The target is an ANR family transcriptional regulator from Yersinia intermedia, possibly a single domain of it.

Target sequence: MPESECDWWTSDYVALATQAAEKEQAGAWEEAFLQWDLAANSALLDMNRAWAQGRARFCRKRHAVLLRQAMYQQGRLHPVVM

Starting nanobody (numbered sequentially, not by an antibody scheme): EVQLVESGGGLVQPGGSLRLSCAASGYTVSSYAHGWYRQAPGKGREFVAAIYSSGSTLYADSVKGRFTISRDNSKNTVYLQMNSLRAEDTAVYYCAAWRLGTPYTNYWGQGTQVTVSS

Structure prediction before any mutation:
């Protein structure tokens, strides 16, 4: 009995999640976050949606950490006369 | 009180154009991500296009170069411009809205029929 509407056959999830993973692997954290968010919204299976949501949160945190680190380093370099 | 109302569907010849509208009420469109999805008879739901609050857009490969998603914040409306329409674009088109990140809250319109027939 085919009780699952498998995301593989009945939604775009696999294609969208693949694109998100490629951006994540490339370190494009903001783009990966948006692409994982889109994959989550497109998922039919709860397991895939939860996975994509988790990846989206990871990429969002990663982006925020790197942005914060860059701002800190700029601040350390610019206010040198103090 | 959140509502999404699609309009603009209809019958069109192959190669023709249509513009779908998604009028939103109960929230501000600039604060949400929006997407268009479609479902043809006997098929699963298919992603078409999305626009995020930043203005970033994403498209399914099958519609790139033919469809354009946009929004007009003054009218609280999201649009899908569909050009060079093909028979395989025949479907019910749904507008969706969700907040980026958590919590996920998805709102859906009722759908508007697009039929591309020679």
């Amino acid at each position: 009995m085919p009780e699952s509407e498998c995301d593989w056959w009945t939604s775009d999830y696999v294609a969208l999640a693949t694109q998100a993973a490629e951006k994540e692997q490339a370190g494009a954290w903001e783009e990966a976050f948006l692409q994982w968010d889109l994959a989550a919204n497109s998922a039919l299976l709860d397991m895939n949606r939860a996975w994509a949501q988790g990846r989206a949160r990871f990429c969002r945190k990663r982006h925020a950490v790197l942005l914060r680190q860059a701002m800190y380093q700029q601040g350390r370099l610019h206010p040198v006369v103090m | 009180e959140v509502q999404l109302v699609e309009s603009g569907g209809g019958l069109v010849q192959p190669g023709g154009s249509l513009r779908l509208s998604c009028a939103a009420s109960g929230y501000t469109v600039s604060s949400y991500a929006h997407g268009w999805y479609r479902q043809a008879p006997g098929k699963g739901r298919e992603f078409v296009a999305a626009i995020y609050s930043s203005g970033s857009t994403l498209y399914a490969d099958s519609v790139k170069g033919r469809f354009t998603i946009s929004r007009d914040n003054s009218k609280n409306t999201v649009y899908l411009q569909m050009n060079s329409l093909r028979a395989e674009d025949t479907a019910v088109y749904y507008c969706a809205a969700w907040r980026l990140g958590t919590p996920y809250t998805n709102y859906w319109g009722q759908g508007t029929q697009v039929t591309v027939s020679s």

All structures here, and all gains, losses and ties, are computed estimates rather than measurements.

## Mutant 1

The starting design, as the first reference, receives Ser56Ala + Trp98Gly. Ser56 in CDR2 grazes target Leu34, while Trp98 in CDR3 hydrogen-bonds to target Asp37 and lies against Leu38 and Asn41.

With these substitutions, the binder's predicted hold loosens sharply, and no reliable binding position emerges. Losing the indole, which supplies both a hydrogen-bond donor and a broad nonpolar face, is the likelier cause.

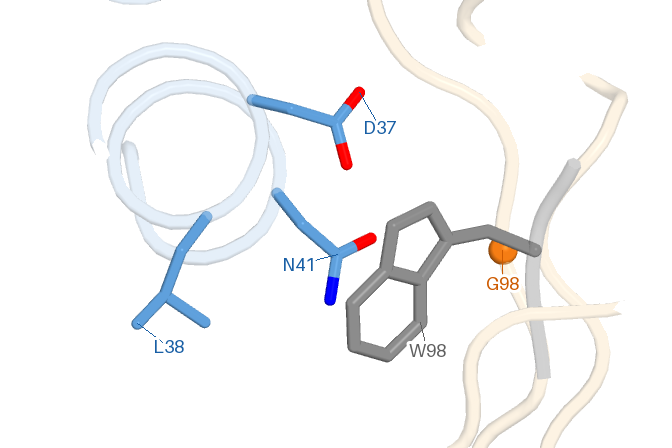
Trp98Gly overlaid on the reference pose beside target Asp37, Leu38 and Asn41, with the old side chain gray, the new one orange and target residues blue. Throughout, dashed lines are the polar contacts of just the one model drawn; only those that persist from model to model count as bonds in the text.

## Mutant 2

This mutant carries Tyr52Phe + Pro103Thr + Tyr104Arg + Asn106Ser. Tyr52 in CDR2 rests on target Leu34 and Asp37, hydrogen-bonding to Asp37 and the backbone of Leu34 and Leu38. In CDR3, Pro103 has no steady partner, Tyr104 brushes target Gln53, and Asn106 hydrogen-bonds to target Asn41.

After these changes, predicted affinity is far lower, and the binder cannot be placed dependably. Removing the tyrosine hydroxyl and shortening Asn106 may cost polar contacts, but neither is tested separately.

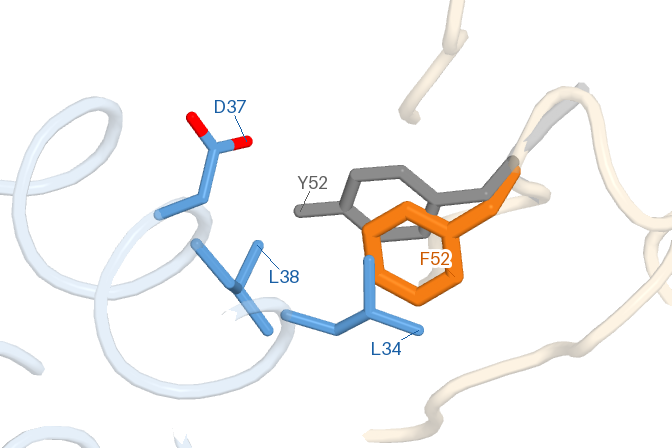
Tyr52Phe overlaid on the reference pose, with target Leu34, Asp37 and Leu38.

## Mutant 3

Tyr52Asn + Leu58Ile alters CDR2, where Tyr52 lies along target Leu34 and Asp37, and Leu58 touches target Leu38.

The complex is predicted to form much less readily, and its geometry is unresolved. Asparagine can hydrogen-bond but lacks the ring's reach and surface, and isoleucine's branch near the backbone may fit poorly against the target helix.

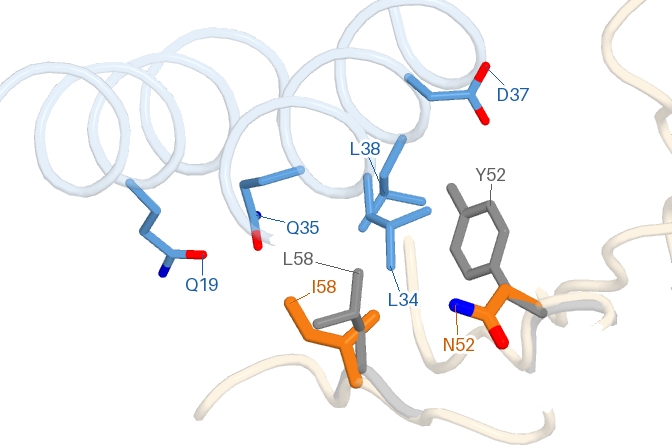
Tyr52Asn + Leu58Ile overlaid on the reference pose, near target Leu34, Asp37 and Leu38.

## Mutant 4

The substitutions are Ser56Pro + Pro103Gly + Tyr104Arg. Ser56 only skims target Leu34, Pro103 has no lasting contact, and Tyr104 lightly touches target Gln53.

This set counts as a predicted winner and becomes the reference. Pro56 settles against target Leu34, the Gly103 backbone hydrogen-bonds to target Arg49, and Arg104 grazes target Asn41. The binder's Gly101 gains a backbone hydrogen bond to target Gln53, while its framework Arg45 loses one to target Ser42. Better nonpolar contact and a more pliable CDR3 could both contribute.

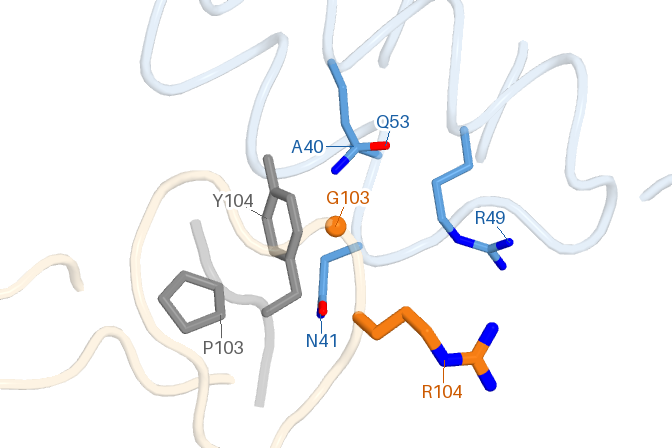
Pro103Gly + Tyr104Arg near target Asn41, Arg49 and Gln53, with the old binder overlaid on the new pose.

## Mutant 5

Here the reference receives Pro56Ser + Thr102Pro + Thr105Ser + Asn106Arg. Pro56 sits on target Leu34, the Thr102 backbone hydrogen-bonds to target Gln53, Thr105 brushes target Asn41, and Asn106 has no steady partner.

The modelled grip loosens greatly, leaving no trustworthy pose. Serine offers target Leu34 little nonpolar surface, and proline at 102 removes a backbone NH and constrains the loop. Either could matter.

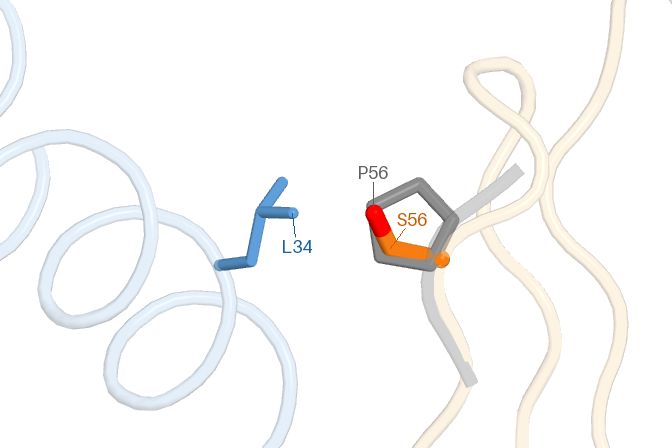
Pro56Ser overlaid on the reference pose beside target Leu34.

## Mutant 6

Tyr52Pro + Arg104Tyr replaces the ring that rests on target Leu34 and Asp37 and hydrogen-bonds to their helix, along with the arginine that skims target Asn41.

Against the target, this mutant is predicted to perform worse than the reference. Pro52 keeps only the Leu34 contact, and Tyr104 brushes target Asn41 and Arg49. The binder's Leu100 gains contact with target Leu34, but Gly101 loses its bond to target Gln53. The reduced contact at 52 is a plausible cause.

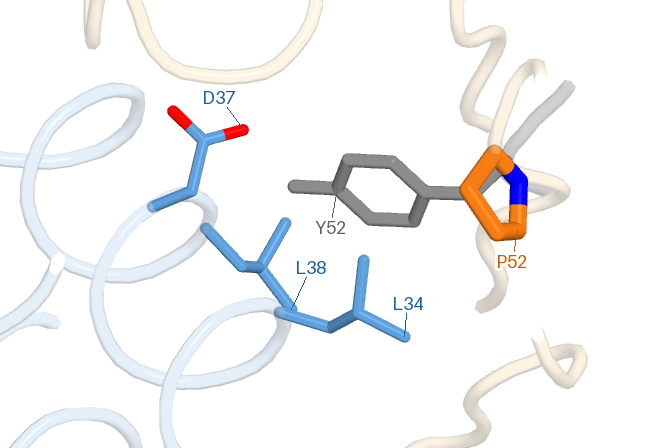
Tyr52Pro beside target Leu34, Asp37 and Leu38.

## Mutant 7

This mutant combines Leu58Phe + Gly101Ser. In the reference, Leu58 touches target Leu34, Gln35 and Leu38, and the Gly101 backbone hydrogen-bonds to target Asp37 and Gln53.

With this pair present, the hold is expected to tighten, and mutant 7 becomes the reference. Phe58 keeps leucine's contacts and extends to target Glu31, while the binder's Ala50 and Tyr52 close onto target Leu38. Ser101 retains the backbone bond to Asp37 but not to Gln53. Fuller burial of the target's leucines may explain the gain.

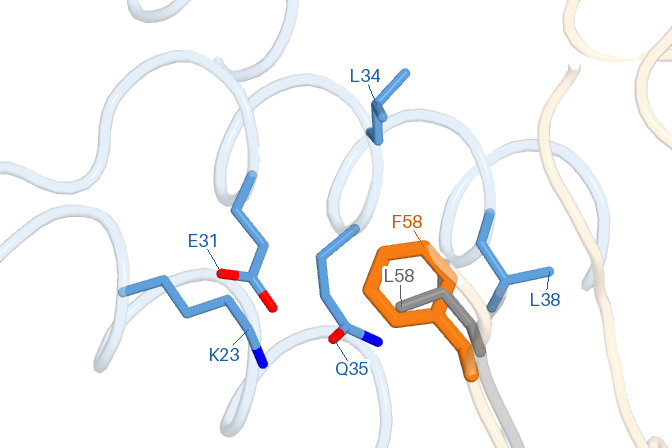
Leu58Phe with target Glu31, Leu34, Gln35 and Leu38.

## Mutant 8

Gly103Pro + Arg104Tyr restores the starting residues at these positions. Gly103 lies loosely near target Ala40, Asn41, Arg49 and Gln53, and Arg104 grazes Asn41.

After this reversion, computed affinity is lower. Pro103 finds no steady partner, and Tyr104 leans on target Asn41. The binder's Asn106 gains a hydrogen bond to Asn41, but Thr105 loses its backbone and side-chain bonds there. This suggests that the Gly103 and Arg104 pair shapes the loop usefully despite little direct contact.

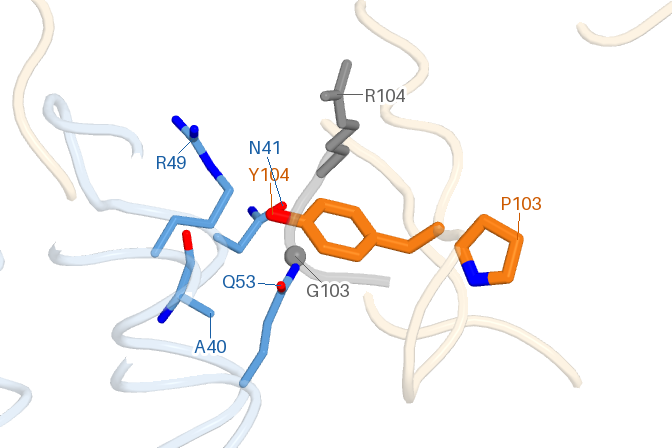
Gly103Pro + Arg104Tyr near target Asn41, Arg49 and Gln53, with the old binder overlaid on the new pose.

## Mutant 9

Phe58Pro + Gly103Phe replaces the ring covering target Glu31, Leu34, Gln35 and Leu38, and the glycine near target Arg49 and Gln53.

The complex is expected to form far less readily. Phe103 reaches target Gln53 and Arg57, but Pro58 only skims target Leu38. The binder's Ala50 and Tyr52 lose contact with Leu38, and Thr105 loses its backbone bond to target Asn41. The new CDR3 contacts apparently cannot offset the uncovered leucines, and the bulky ring may itself displace the loop.

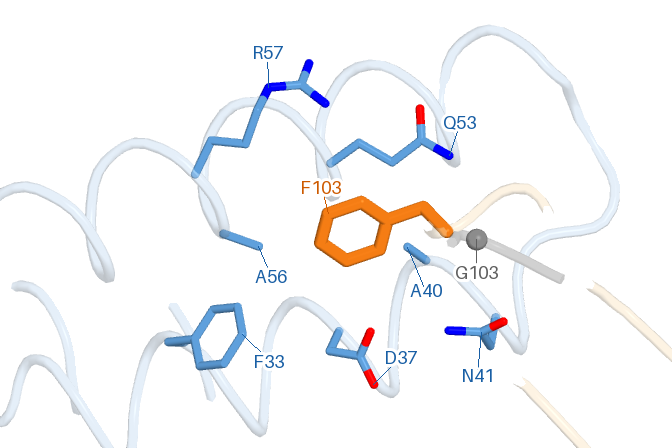
Gly103Phe with target Ala40, Asn41, Gln53 and Arg57.

## Mutant 10

The substitutions are Ser101Thr + Arg104Pro. The Ser101 backbone hydrogen-bonds to target Asp37, and Arg104 brushes target Asn41.

The pair rates as a predicted loser for binding. Thr101 keeps the backbone bond and adds contact with target Phe33, while Pro104 has no steady partner. These small contact changes do not explain the loss, though both residues could restrict the loop's shape.

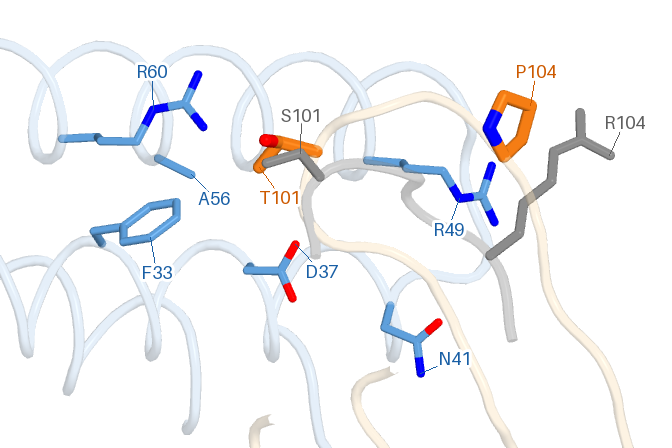
Ser101Thr + Arg104Pro near target Phe33, Asp37 and Asn41.

## Mutant 11

This mutant carries Pro56Thr + Phe58Leu + Leu100Trp. Pro56 touches target Leu34, Phe58 covers target Glu31, Leu34, Gln35 and Leu38, and Leu100 in CDR3 meets target Phe33.

Its predicted grip is much looser. Trp100 spreads across target Phe33, Asp37, Ala56 and Arg60, and Thr56 still touches Leu34. Leu58, however, keeps only Leu34 and Leu38, and the binder's Ala50 and Tyr52 come off Leu38. A less snug CDR2 may outweigh the added tryptophan surface.

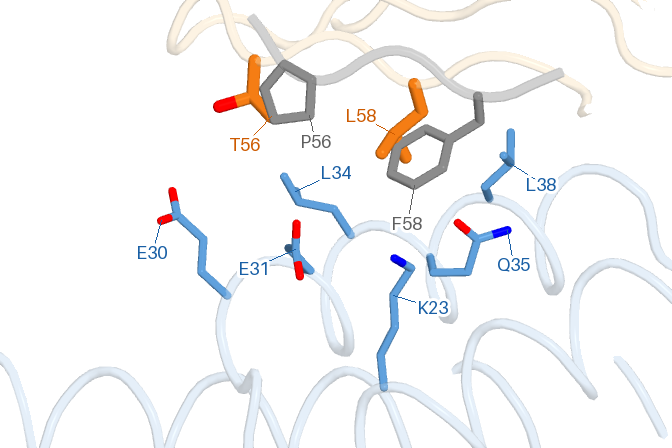
Pro56Thr + Phe58Leu near target Glu31, Leu34, Gln35 and Leu38.

## Mutant 12

In Phe58Leu + Trp98Tyr + Ser101Leu, the outgoing Phe58 covers the target helix around Leu34 and Leu38. Trp98 touches target Leu38, and both it and the Ser101 backbone hydrogen-bond to target Asp37.

The mutant performs far worse than the reference in the prediction and has no dependable pose. The starting design docks with Leu58, so suspicion falls on CDR3. Tyrosine places its donor differently from tryptophan, and leucine may crowd position 101.

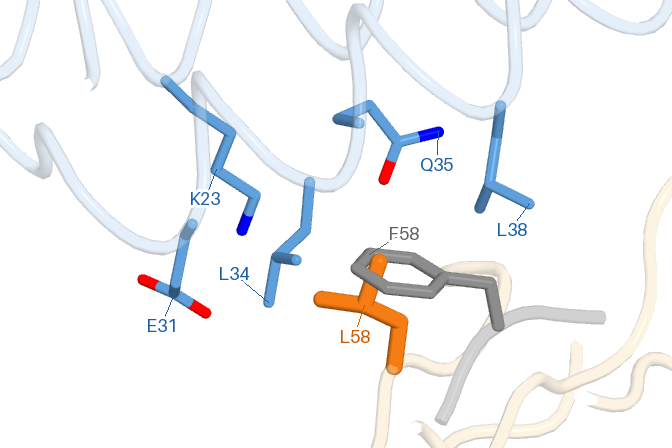
Phe58Leu with target Glu31, Leu34, Gln35 and Leu38.

## Mutant 13

This mutant pairs Tyr52Phe + Thr102Ala. Tyr52 both lies against and hydrogen-bonds to target Leu34, Asp37 and Leu38, while Thr102 grazes target Gln53.

With these substitutions, the predicted hold stays about the same, and mutant 7 remains the reference. Phe52 keeps the ring contacts without the hydrogen bonds, Ala102 still skims Gln53, and the binder's Ser101 gains a backbone bond to Gln53. In this background, the ring seems to matter more than its hydroxyl.

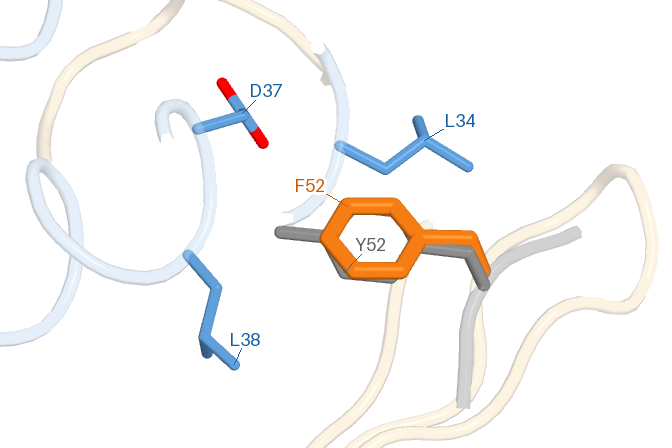
Tyr52Phe against target Leu34, Asp37 and Leu38.

## Mutant 14

The reference receives Pro56Val + Phe58Leu + Leu100Trp + Thr105Val. Pro56 touches target Leu34, Phe58 covers target Glu31, Leu34, Gln35 and Leu38, Leu100 meets target Phe33, and Thr105 hydrogen-bonds to target Asn41.

After these changes, predicted affinity is higher, making this the reference. Val56 reaches target Glu30 and Leu34, Leu58 holds Leu34, Gln35 and Leu38, and Trp100 spans target Phe33, Asp37, Ala56 and Arg60. Val105 only brushes Asn41, but the binder's Arg104 backbone now bonds to it, as Ser101's does to target Gln53. The binder's Tyr37 loses its hydrogen bonds to target Asn41 and Ser42, and Tyr52 its bond to the Leu38 backbone.

Mutant 11 differs only in having threonine at 56 and 105. Valine has nearly the same shape without the hydroxyl, so a nonpolar side chain is evidently favored at one or both sites.

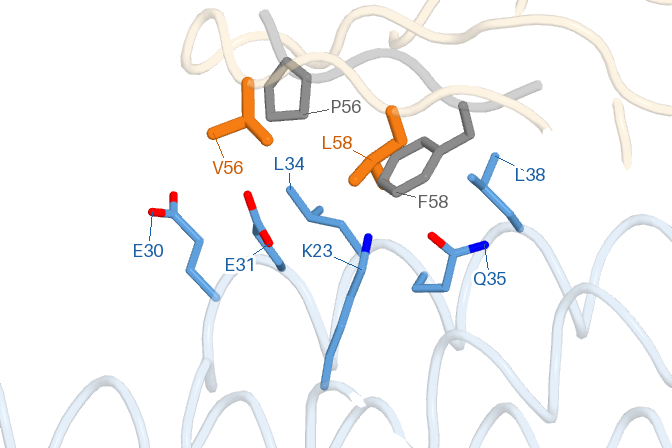
Pro56Val + Phe58Leu near target Glu30, Leu34, Gln35 and Leu38.

## Mutant 15

Tyr52Phe + Trp100Leu removes the hydroxyl that bonds to target Asp37 and the Leu34 backbone, and the indole spanning target Phe33, Asp37, Ala56 and Arg60.

The complex is predicted to form much less readily, with no credible placement of the binder. Phe52 is tolerated in mutant 13, so the hydroxyl may matter more once neighboring contacts are thinned.

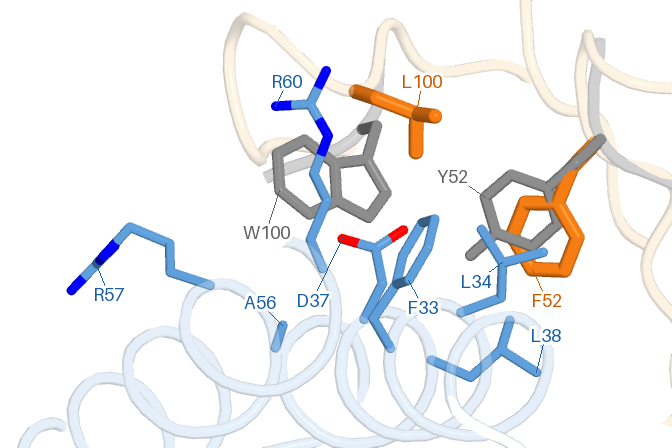
Tyr52Phe + Trp100Leu overlaid on the reference pose, near target Phe33, Leu34, Asp37 and Arg60.

## Mutant 16

This mutant carries Trp100Leu + Gly103Ser. Trp100 covers target Phe33, Asp37, Ala56 and Arg60, and the Gly103 backbone hydrogen-bonds to target Arg49.

The pair comes out roughly neutral for predicted binding, and the reference stays. Leu100 touches target Phe33 and Leu34, while Ser103 nestles against target Ala40 and Arg49 and hydrogen-bonds to Gln53. The binder's Tyr52 loses its Asp37 contacts and its bond to the Leu34 backbone. Serine's new contacts may offset these losses, and tryptophan at 100 appears replaceable.

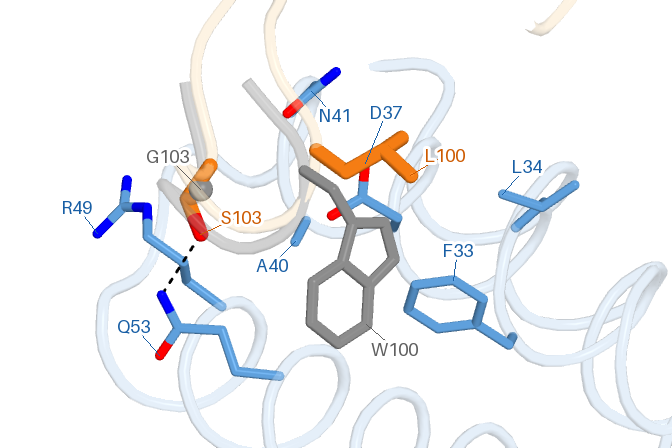
Trp100Leu + Gly103Ser near target Phe33, Leu34, Ala40, Arg49 and Gln53.

## Mutant 17

The substitutions are Trp98Met + Arg104Lys. Trp98 hydrogen-bonds to target Asp37 and touches Leu38, and the Arg104 backbone bonds to target Asn41.

The computed grip loosens sharply, and no reliable pose remains. Lysine keeps the charge and could make the same backbone bond, whereas methionine cannot donate a hydrogen bond to Asp37. As in mutants 1 and 12, losing Trp98 is the leading suspect, though it never changes alone.

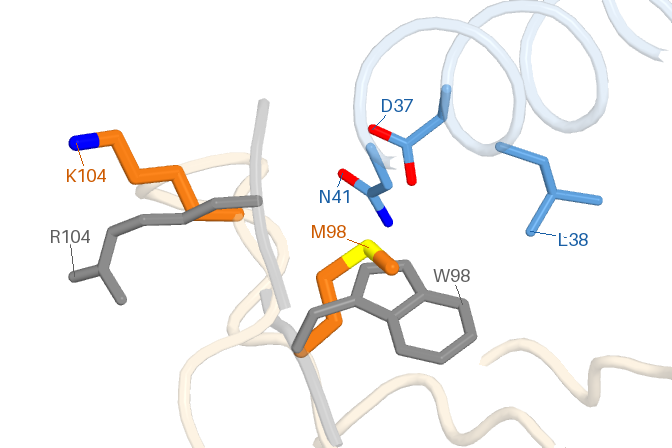
Trp98Met + Arg104Lys overlaid on the reference pose, with target Asp37, Leu38 and Asn41.

## Mutant 18

This mutant combines Tyr52Phe + Val56Ser + Trp100Leu + Gly103Asp. Tyr52 bonds to target Leu34 and Asp37, Val56 touches target Glu30 and Leu34, Trp100 covers the patch around target Phe33, and Gly103 bonds to target Arg49.

It is predicted to perform far worse than the reference and cannot be docked with certainty. It contains the unfavorable pair from mutant 15, so it says little about Ser56 or Asp103, except that together they bring no rescue.

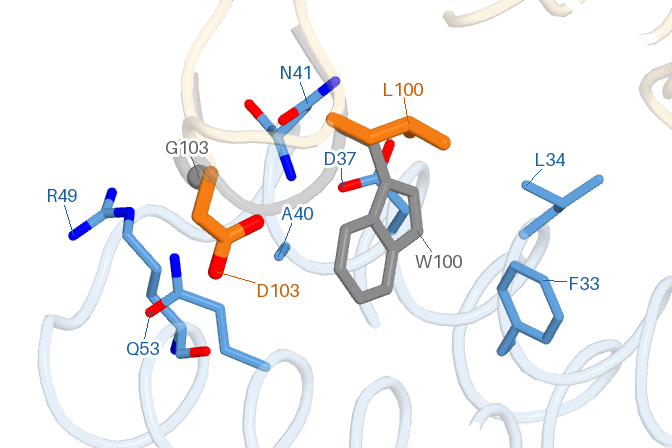
Trp100Leu + Gly103Asp overlaid on the reference pose, near target Phe33, Asp37, Arg49 and Gln53.

## Mutant 19

The reference receives Tyr52Leu + Tyr59Arg + Ser101Val + Arg104Gly. Tyr52 lies on target Leu34, Asp37 and Leu38, and Tyr59 in CDR2 skims target Gln19. The Ser101 backbone bonds to target Asp37 and Gln53, and that of Arg104 to target Asn41.

With this set present, the predicted hold loosens greatly, and the binding position is unresolved. The missing ring at 52 and a branched residue at 101 are both plausible causes.

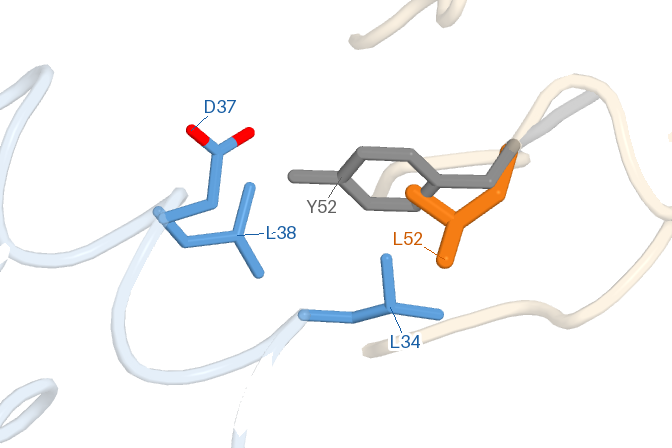
Tyr52Leu overlaid on the reference pose, with target Leu34, Asp37 and Leu38.

## Resulting design and the target's preferences

Mutant 14 is the best design overall, with a confidently modelled interface and far better predicted binding than the start. It carries Ser56Val + Leu100Trp + Gly101Ser + Pro103Gly + Tyr104Arg + Thr105Val, with position 58 back to leucine.

Final sequence: EVQLVESGGGLVQPGGSLRLSCAASGYTVSSYAHGWYRQAPGKGREFVAAIYSSGVTLYADSVKGRFTISRDNSKNTVYLQMNSLRAEDTAVYYCAAWRWSTGRVNYWGQGTQVTVSS

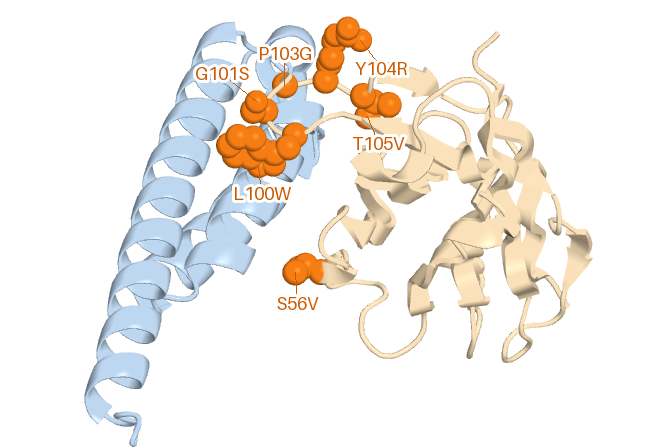
The whole final complex, with the target pale blue, the binder pale orange and side chains that differ from the start as orange spheres.

The predictions favor a binder that covers target Leu34 and Leu38 and supplies hydrogen bonds to Asp37. On the binder, that means tryptophan at 98 and an aromatic ring at 52, most safely tyrosine. Position 56 does best with nonpolar valine or proline, and 58 with leucine or phenylalanine. Position 100 suits tryptophan or, in some backgrounds, leucine against target Phe33. The binder's Ala50 and Phe47 also enclose Leu38, and its framework Glu46, Phe47 and Asp61 meet target Asp12, Leu16 and Gln19.

Along CDR3, the predictions favor glycine or serine at 101 and 103, with arginine at 104, in a loop whose backbone bonds to target Asp37, Asn41, Arg49 and Gln53. Valine works at 105 alongside Val56. Because substitutions always come in groups, these preferences are inferences. The predictions advise against replacing Trp98, removing the ring at 52, combining Phe52 with Leu100 in the final design, using polar residues at 56 or proline at 58, and crowding or stiffening positions 101 to 104.